Side-chain replacements in a minibinder against a Bacillota VOC family protein

The target is a VOC family protein from Bacillota.

Target sequence: MIQASVPFILFDDTCEQALAYYADVFNAEIVEKMTFKDMGYIEDDQRSRCIANATFKLVNQFFYAGDVVERNDFQPITSNGRISFWLELESYEEITTLESQLIKTGSTSLVGLHKTFWESHYAKLQDKFCVIWELNAQ

Starting binder sequence: MLEELKKEAEKFSKEYDENPTEENQDKYDEVAAMIIVILVQKLRKLTIKEESANGKEKEKIIKERAQIKKDIKFYGGKMKNPFEHLKKYLH

Computed backbone of the complex, before any changes:
């Protein structure tokens, strides 16, 4: 039996900046943030400040997060388009406000804000950390 | 398994103190990395559990998380090459 299902978002070395951004634009709650310095590693300022383990909560969903550090099979993390996160907003006004804020702060529009045939308002964006967000309001 | 790994970490730390070679340091680092991965997995579960806990249960979880973080820092702080040993277990 599956006991838990928690999405894990992996960043190259920008997890801390991403967490601060999500707290700002999505009102995410940072529940845990542990650096490699918190694990006792202090010999290299850049690597010691990377996130070894983090947890954040977006409304009712927990996410794990962290940085990828020095893997032999490491490839830069890029979007493959197969995974996105759906955000349900209360109104057209709120989706317009959030979309504008995301674009102003470096997101790329993948699907512009429009009305769907089932009478919702929808947009799809990739943020500056390469995470894909789908915005919907009825 | 965690207690057995802790005993091995003590053993390898002592072997390094008696004969400080890179090989003896790597033995400690590998066991410490295994300990830290187990502790991080426990910390992740408790972090989520704390969010829905109340009263005494929540206080117990807070104390347990604090101890786990202290233990992680203890083992990690004695490692020489943490990234080389942790990268195969973390992310």
């Amino acid at each position: 039996m599956i006991q838990a299902s928690v999405p894990f978002i992996l960043f190259d070395d920008t997890c801390e900046q991403a967490l601060a951004y999500y707290a700002d634009v999505f009102n995410a709650e940072i529940v845990e943030k542990m650096t490699f310095k918190d694990m006792g590693y202090i010999e290299d300022d850049q690597r010691s400040r990377c996130i070894a383990n983090a947890t954040f909560k977006l409304v009712n969903q927990f996410f794990y997060a962290g940085d990828v550090v020095e893997r032999n099979d490491f490839q830069p993390i890029t979007s493959n388009g197969r995974i996105s996160f759906w955000l349900e907003l209360e109104s057209y006004e709120e989706i317009t406000t959030l979309e504008s804020q995301l674009i102003k702060t470096g997101s790329t529009s993948l699907v512009g804000l429009h009305k769907t045939f089932w009478e919702s308002h929808y947009a799809k964006l990739q943020d500056k950390f390469c995470v894909i967000w789908e915005l919907n309001a009825q | 398994m965690l207690e057995e790994l802790k005993k091995e970490a003590e053993k390898f730390s002592k072997e390094y103190d008696e004969n400080p070679t890179e090989e003896n340091q790597d033995k400690y680092d590998e066991v410490a990395a295994m300990i830290i991965v187990i502790l991080v997995q426990k910390l992740r579960k408790l972090t989520i559990k704390e969010e829905s806990a109340n009263g005494k249960e929540k206080e117990k979880i807070i104390k347990e998380r604090a101890q786990i973080k202290k233990d992680i820092k203890f083992y990690g702080g004695k490692m020489k090459n943490p990234f080389e040993h942790l990268k195969k277990y973390l992310h």

All structures and binding changes described here are computational predictions, not experimental observations.

1. Summary for binder arginine 44 to glutamate, isoleucine 48 to glutamate and arginine 65 to isoleucine: a large predicted setback. No reliable complex emerges. In the starting design, which remains the baseline, Arg44 hydrogen-bonds to target Asn53 and lies against Phe8 and Tyr64, Ile48 meets target Phe62 and Tyr64, and Arg65 pairs with target Glu32. Placing acids against aromatic rings while removing a salt bridge plausibly explains the loss.

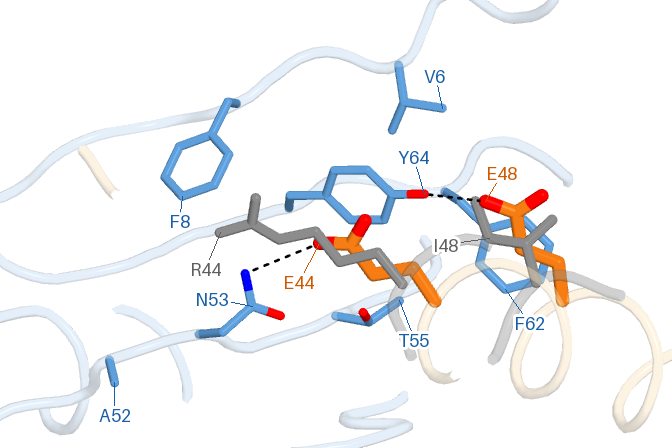
Arg44 to Glu and Ile48 to Glu near target Phe8, Asn53, Phe62 and Tyr64, with old side chains gray, new ones orange and target residues blue. Only one of the repeated predictions is pictured each time, with dashes for its possible hydrogen bonds; a bond that most other predictions lack is treated as absent in the text.

2. Replacing arginine 44 with tryptophan, glycine 77 with aspartate and phenylalanine 83 with valine leaves the binder's predicted hold far looser. Baseline Phe83 sits among target Phe36, Tyr41, Arg47 and Val69, while Gly77 grazes target Met39 and Gly40. The new design has no dependable placement, so crowding by tryptophan or aspartate and underfilling by valine are only possibilities.

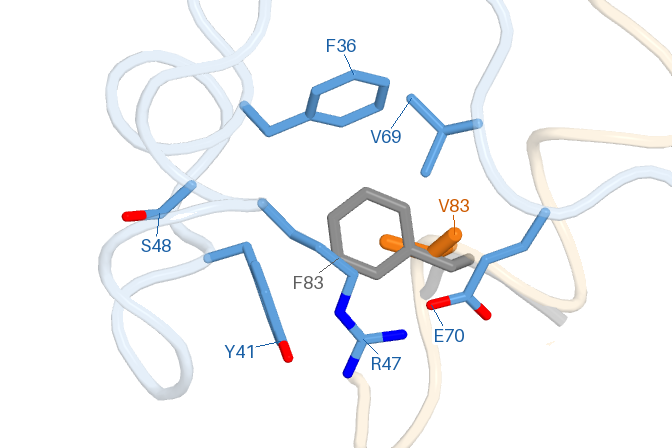
Phe83 to Val, overlaid on the earlier pose, near target Phe36, Tyr41, Arg47 and Val69.

3. Within the binder, changing isoleucine 36 to valine and lysine 69 to glutamate decreases predicted affinity. Ile36 originally touches target Met39, and Lys69 contacts target Met34 and forms a salt bridge with Glu32. The binding arrangement becomes uncertain, but a glutamate would be expected to repel that acidic partner.

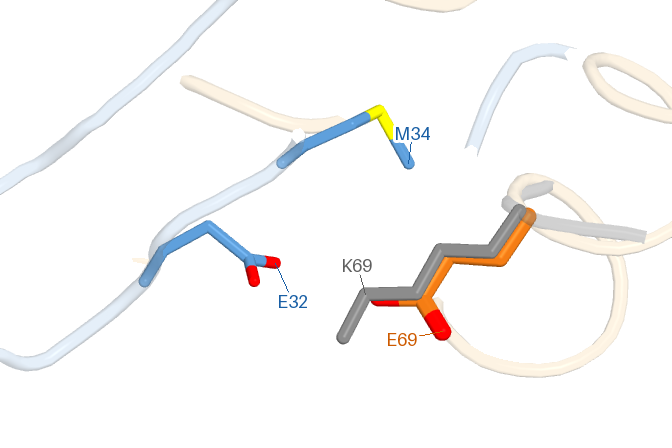
Lys69 to Glu, overlaid on the earlier pose, near target Glu32 and Met34.

4. Summary for leucine 43 to tyrosine and arginine 44 to lysine: a predicted setback. Baseline Leu43 rests against target Met34, and the new design cannot be positioned reliably. Tyrosine may be too bulky, or lysine, despite keeping the charge, may not reproduce arginine's fit beside target Asn53 and Tyr64.

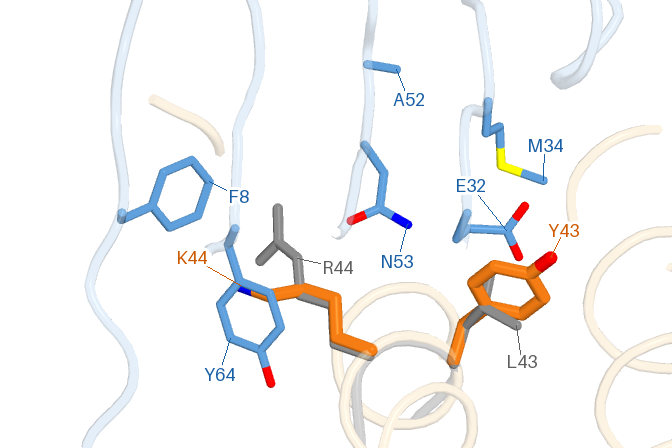
Arg44 to Lys and Leu43 to Tyr, overlaid on the earlier pose, near target Met34, Asn53 and Tyr64.

5. Changing lysine 73 to glutamine and lysine 80 to asparagine leaves the predicted hold about as it was. Gln73 preserves the contact with target Met39, and loop position 80 has no lasting partner in either form. Neither charge appears essential, and the baseline stays.

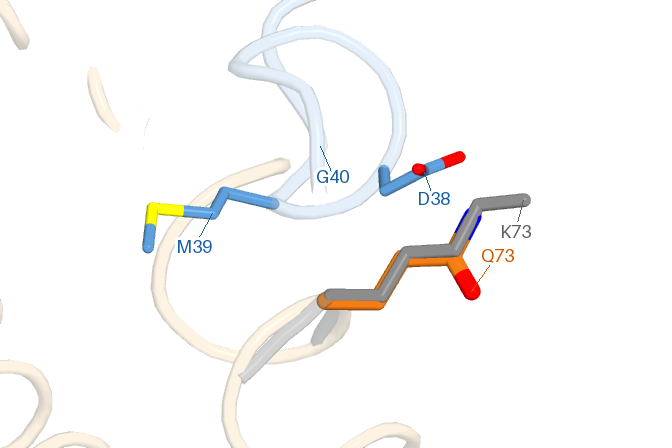
Lys73 to Gln, with the old binder overlaid on the new pose, near target Asp38, Met39 and Gly40.

6. Within the binder, changing threonine 47 to tryptophan, glutamate 51 to tryptophan and phenylalanine 83 to glutamine sharply decreases predicted affinity. No trustworthy complex results. Thr47 originally lies against target Val31 and Thr55, and Glu51 against target Val31 and Phe62. Large rings a helical turn apart may overcrowd these strands, while Gln83 brings a polar amide to a largely hydrophobic site.

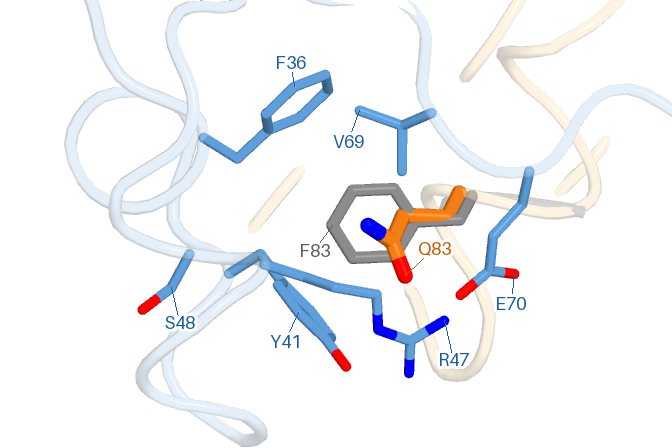
Phe83 to Gln, overlaid on the earlier pose, near target Phe36, Tyr41, Arg47 and Val69.

7. Summary for glutamate 51 to glutamine, arginine 65 to lysine, lysine 69 to tyrosine and lysine 80 to tyrosine: a neutral change in the prediction. Gln51 keeps its contacts without placing a negative charge near target Glu29. Lys65 preserves the salt bridge to target Glu32, Tyr69 hydrogen-bonds to that residue instead of pairing by charge, and Tyr80 finds no steady partner. Gains and losses may cancel, and the baseline stands.

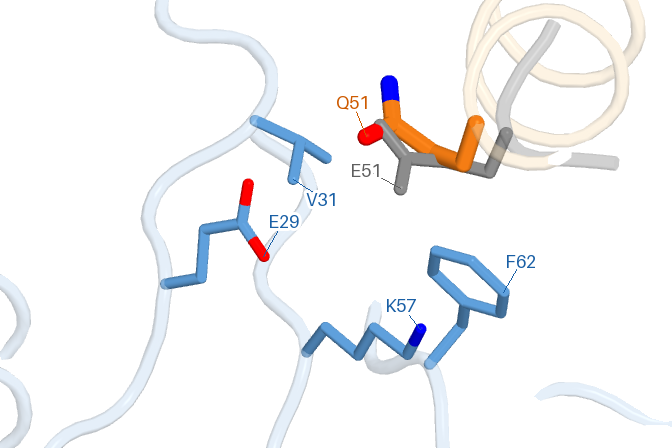
Glu51 to Gln near target Glu29, Val31, Lys57 and Phe62.

8. Replacing isoleucine 36 with methionine and proline 82 with valine leaves the predicted hold tighter. Position 36 still meets target Met39, and position 82 still meets target Tyr41, so the contacts do not explain the gain. Flexible methionine may fit more closely, or valine may relax the local backbone. Both replacements enter the baseline.

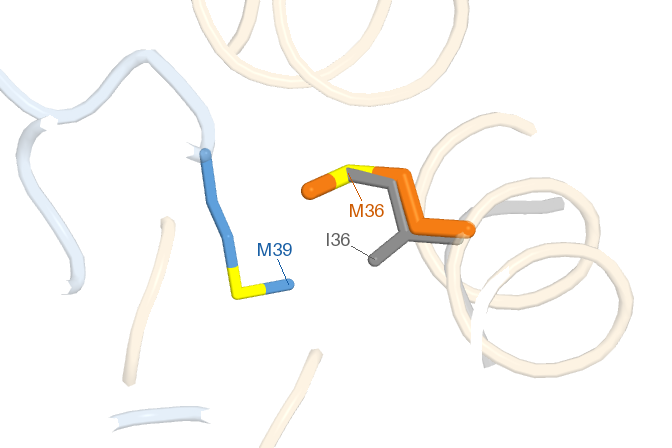
Ile36 to Met beside target Met39.

9. Within the binder, changing valine 40 to isoleucine, lysine 69 to methionine, phenylalanine 83 to tyrosine and leucine 90 to glycine greatly decreases predicted affinity. Baseline Val40 touches target Asn53, and Leu90 only brushes target Met39 and Val69. Methionine cannot form the salt bridge to target Glu32, and tyrosine adds a hydroxyl to the hydrophobic site, but without a credible complex the cause is unresolved.

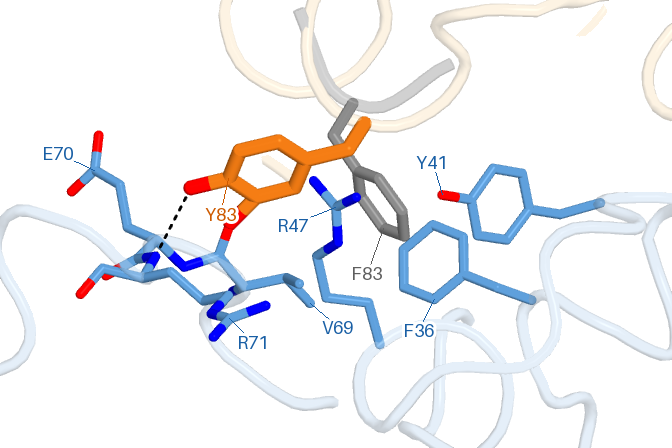
Phe83 to Tyr near target Phe36, Tyr41, Arg47 and Val69.

10. Summary for leucine 43 to isoleucine, arginine 65 to leucine, leucine 86 to phenylalanine and leucine 90 to phenylalanine: a predicted setback. Ile43 adds contact with target Glu32, while Phe86 and Phe90 turn glancing contacts with target Phe36 and Met39, respectively, into firmer ones. Leu65, however, loses the salt bridge to target Glu32, which may outweigh the extra packing.

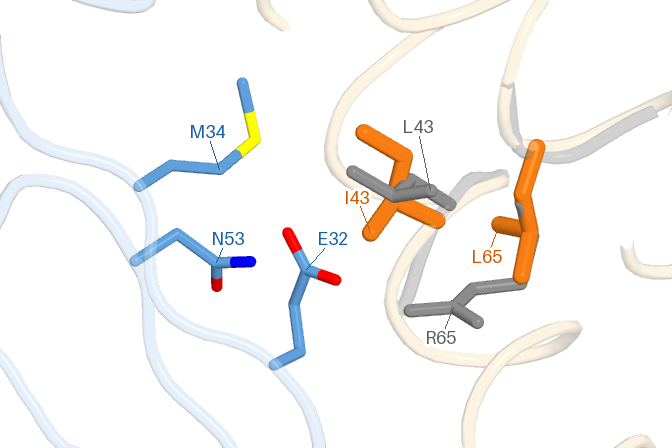
Leu43 to Ile and Arg65 to Leu, with the old binder overlaid on the new pose, near target Glu32 and Met34.

11. Changing arginine 44 to asparagine, lysine 80 to leucine and phenylalanine 83 to valine leaves the predicted hold looser. Asn44 still reaches target Asn53 and Tyr64 but not Phe8. Val83 keeps the same neighbors with a smaller side chain, and Leu80 remains unengaged. New salt bridges from binder Glu51 and Glu84 to target Lys57 and Arg47, respectively, apparently fail to offset the thinner packing.

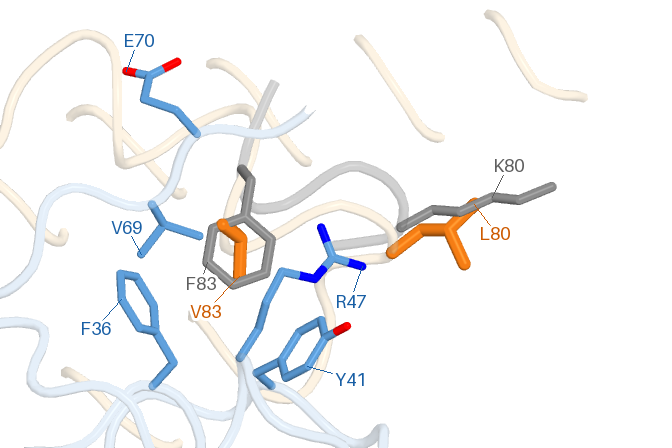
Phe83 to Val and Lys80 to Leu, with target Phe36, Tyr41, Arg47 and Val69.

12. Within the binder, changing valine 40 to tyrosine, isoleucine 72 to valine and phenylalanine 83 to leucine decreases predicted affinity. Tyr40 gains a hydrogen bond to target Asn53, Val72 still touches target Met34 and Met39, and Leu83 keeps its partners. Elsewhere, binder Arg44 loses target Phe8 and binder Lys69 loses target Met34, suggesting a shifted fit that cannot be assigned to one replacement.

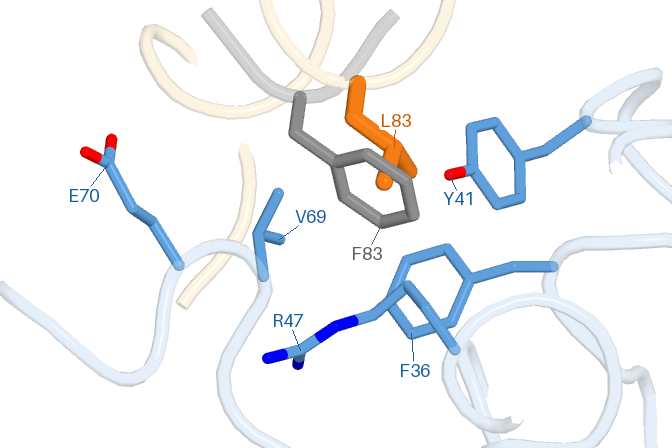
Phe83 to Leu near target Phe36, Tyr41, Arg47 and Val69.

13. Summary for arginine 65 to lysine, lysine 69 to arginine and valine 82 to phenylalanine: a predicted improvement. Lys65 keeps the salt bridge to target Glu32, and Arg69 pairs with target Asp38 as well as Glu32. Phe82 extends beyond target Tyr41 to Phe36 and Met39, which binder Leu86 now also engages. Broader hydrophobic cover and added charge pairing may both contribute. All three replacements join the baseline.

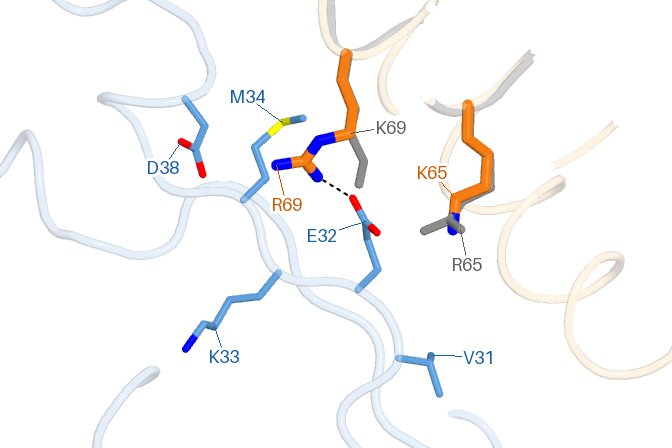
Lys69 to Arg and Arg65 to Lys near target Glu32, Met34 and Asp38.

14. Changing isoleucine 35 to valine, isoleucine 38 to lysine, glutamate 51 to glutamine and phenylalanine 83 to leucine leaves the predicted hold tighter. Position 35 stays off the interface, Lys38 newly lies against target Trp118, and Gln51 removes the like charge near target Glu29. Leu83 gives up target Phe36, which binder Phe82 and Leu86 already cover. Glutamine and leucine appeared earlier without an overall gain, so the benefit may depend on context or on Lys38. All four are carried forward.

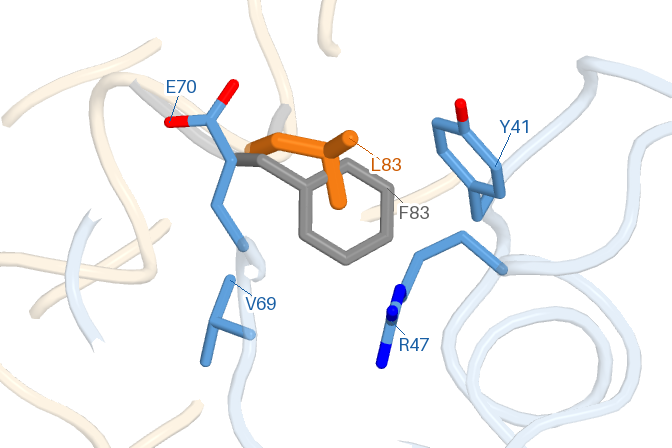
Phe83 to Leu, with the old binder overlaid on the new pose, near target Tyr41, Arg47 and Val69.

15. Within the binder, changing leucine 5 to arginine, glutamine 41 to arginine, leucine 86 to glutamate and tyrosine 89 to leucine strongly decreases predicted affinity. Positions 5 and 89 both lose target Phe117, with Leu89 meeting target Met39 instead, and Arg41 loses a marginal contact with target Trp118. Glu86 leaves target Met39 and puts a charge against Phe36 and Val69. Both hydrophobic patches probably suffer.

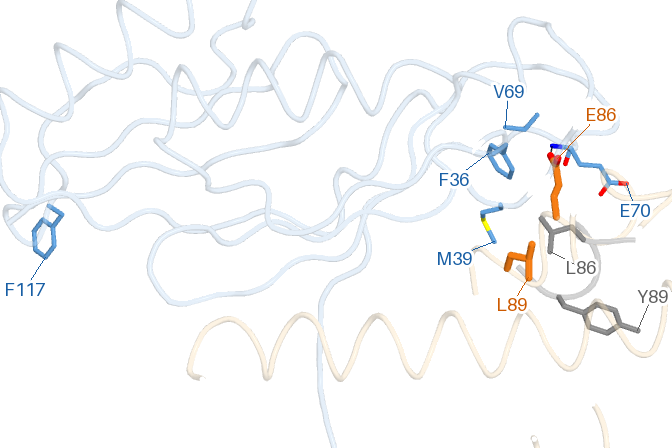
Leu86 to Glu and Tyr89 to Leu near target Phe36, Met39, Val69 and Phe117.

16. Summary for methionine 34 to asparagine, glycine 76 to glutamine, leucine 83 to tyrosine and leucine 86 to glutamine: a large predicted setback. Gln76 hydrogen-bonds to the target backbone at Tyr41, Gln86 does so at Asp67 and Val69, and Tyr83 reaches target Phe36. However, Asn34 loses target Phe117, and binder positions 36 and 86 lose target Met39. The new hydrogen bonds seem a poor exchange for this nonpolar contact.

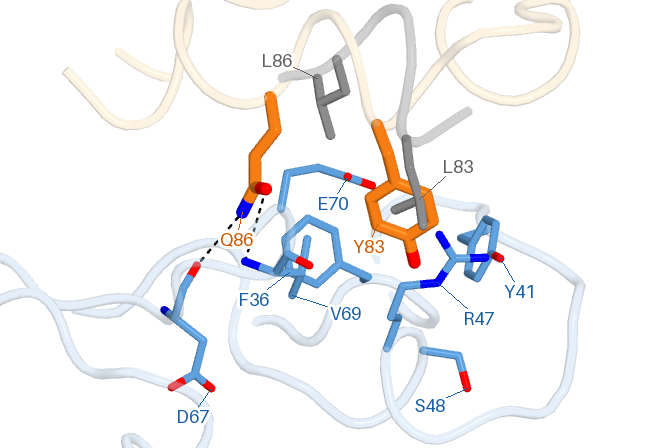
Leu83 to Tyr and Leu86 to Gln near target Phe36, Tyr41, Asp67 and Val69.

17. Changing asparagine 54 to serine, arginine 69 to lysine and leucine 83 to phenylalanine leaves the predicted hold essentially unchanged. Position 54 has no steady partner either way. Lys69 keeps target Glu32 and Met34 but loses Asp38 and a backbone hydrogen bond to Lys33, while Phe83 regains target Phe36. These effects may balance, or both may be small. The baseline is retained.

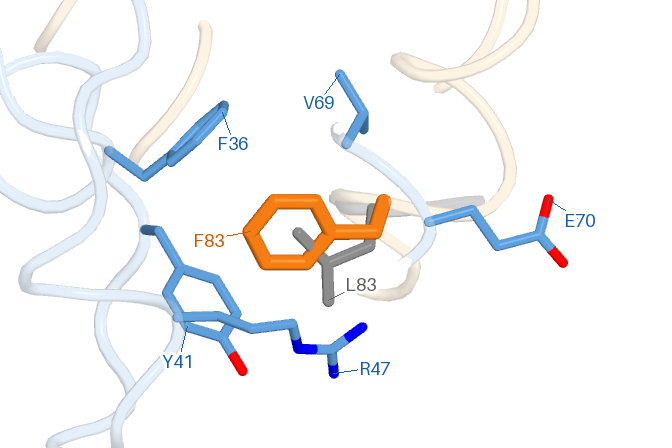
Leu83 to Phe near target Phe36, Tyr41, Arg47 and Val69.

18. Within the binder, changing methionine 36 to arginine, lysine 65 to isoleucine, glycine 77 to asparagine and leucine 86 to threonine greatly decreases predicted affinity. Arg36 still touches target Met39, and Asn77 remains peripheral. Ile65 forfeits the salt bridge to target Glu32, and the shorter Thr86 keeps target Val69 but loses Phe36 and Met39. These losses are the likeliest causes.

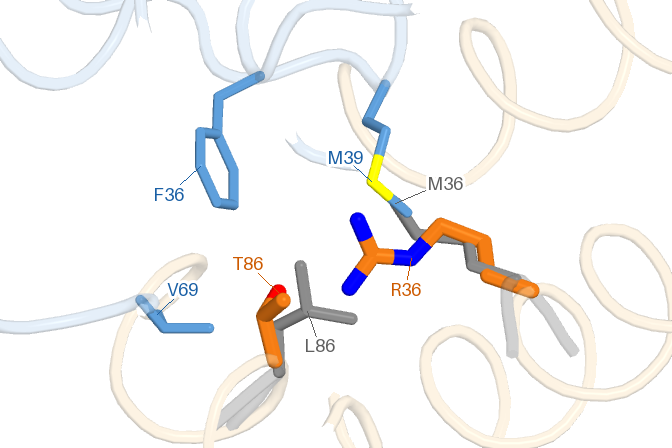
Leu86 to Thr and Met36 to Arg near target Phe36, Met39 and Val69.

19. Summary for leucine 43 to glutamate, leucine 83 to isoleucine, leucine 86 to tryptophan and histidine 91 to isoleucine: a large predicted setback. Glu43 brings a like charge beside target Glu32. Ile83 keeps its neighbors, but Trp86 loses target Val69, and binder Lys87 loses its salt bridge to target Asp73. Ile91 lacks histidine's hydrogen bond to the backbone of target Ala52 and only skims Phe8 and Leu10. Repulsion and disrupted fit probably combine.

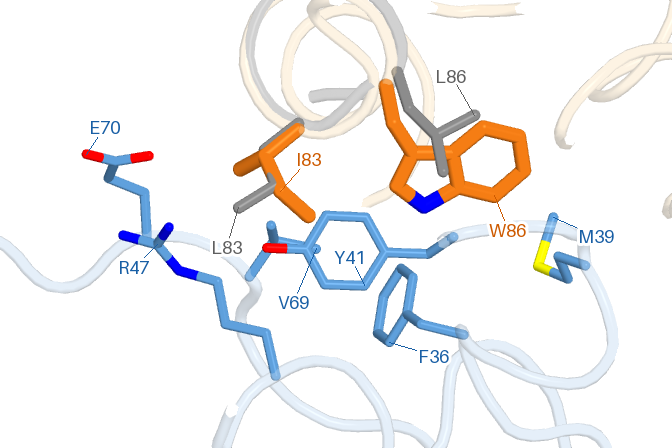
Leu83 to Ile and Leu86 to Trp near target Phe36, Met39, Tyr41 and Val69.

The best overall is design 14, which includes the replacements from designs 8 and 13. It has a confidently modelled interface and is predicted to bind far better than the starting design.

Final binder sequence: MLEELKKEAEKFSKEYDENPTEENQDKYDEVAAMVMVKLVQKLRKLTIKEQSANGKEKEKIIKEKAQIRKDIKFYGGKMKNFLEHLKKYLH

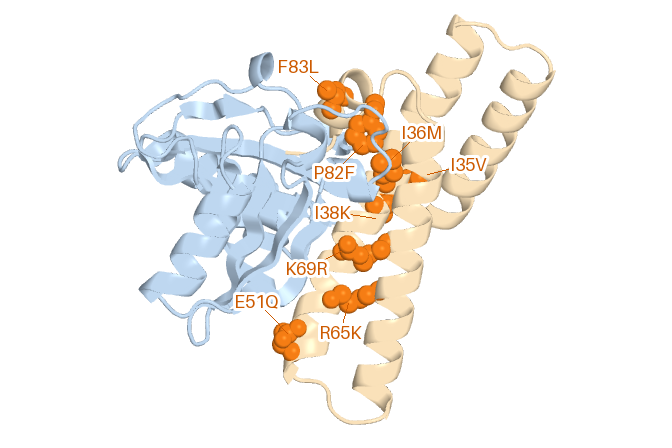
The final complex, with the target pale blue, the binder pale orange and side chains that differ from the start as orange spheres.

Because replacements are always tested in groups, the preferences at single positions are inferences. The predictions favor hydrophobic cover over target Phe36, Met39, Tyr41 and Val69, supplied by binder Met36, Ile72, Phe82, Leu86 and either leucine or phenylalanine at 83. Along the target's strands, they favor keeping binder Val40 and Arg44 at Asn53, Thr47 at Val31, Ile48 at Phe62 and Tyr64, and His91 at Phe8 and Leu10. Binder Leu5, Met34 and Tyr89 cover target Phe117, with binder Lys38 against the neighboring Trp118.

Near the target's acidic residues, the predictions favor lysine or arginine at binder positions 65 and 69, facing Glu32, although tyrosine at 69 is tolerated in one combination. Binder Lys87 pairs with target Glu70 and Asp73, and neutral glutamine suits binder position 51 beside target Glu29. The predictions disfavor acids at binder positions 43, 44, 48 and 69, nonpolar residues at 65, polar or bulkier substitutes for Leu86, and trading hydrophobic contact for new hydrogen bonds.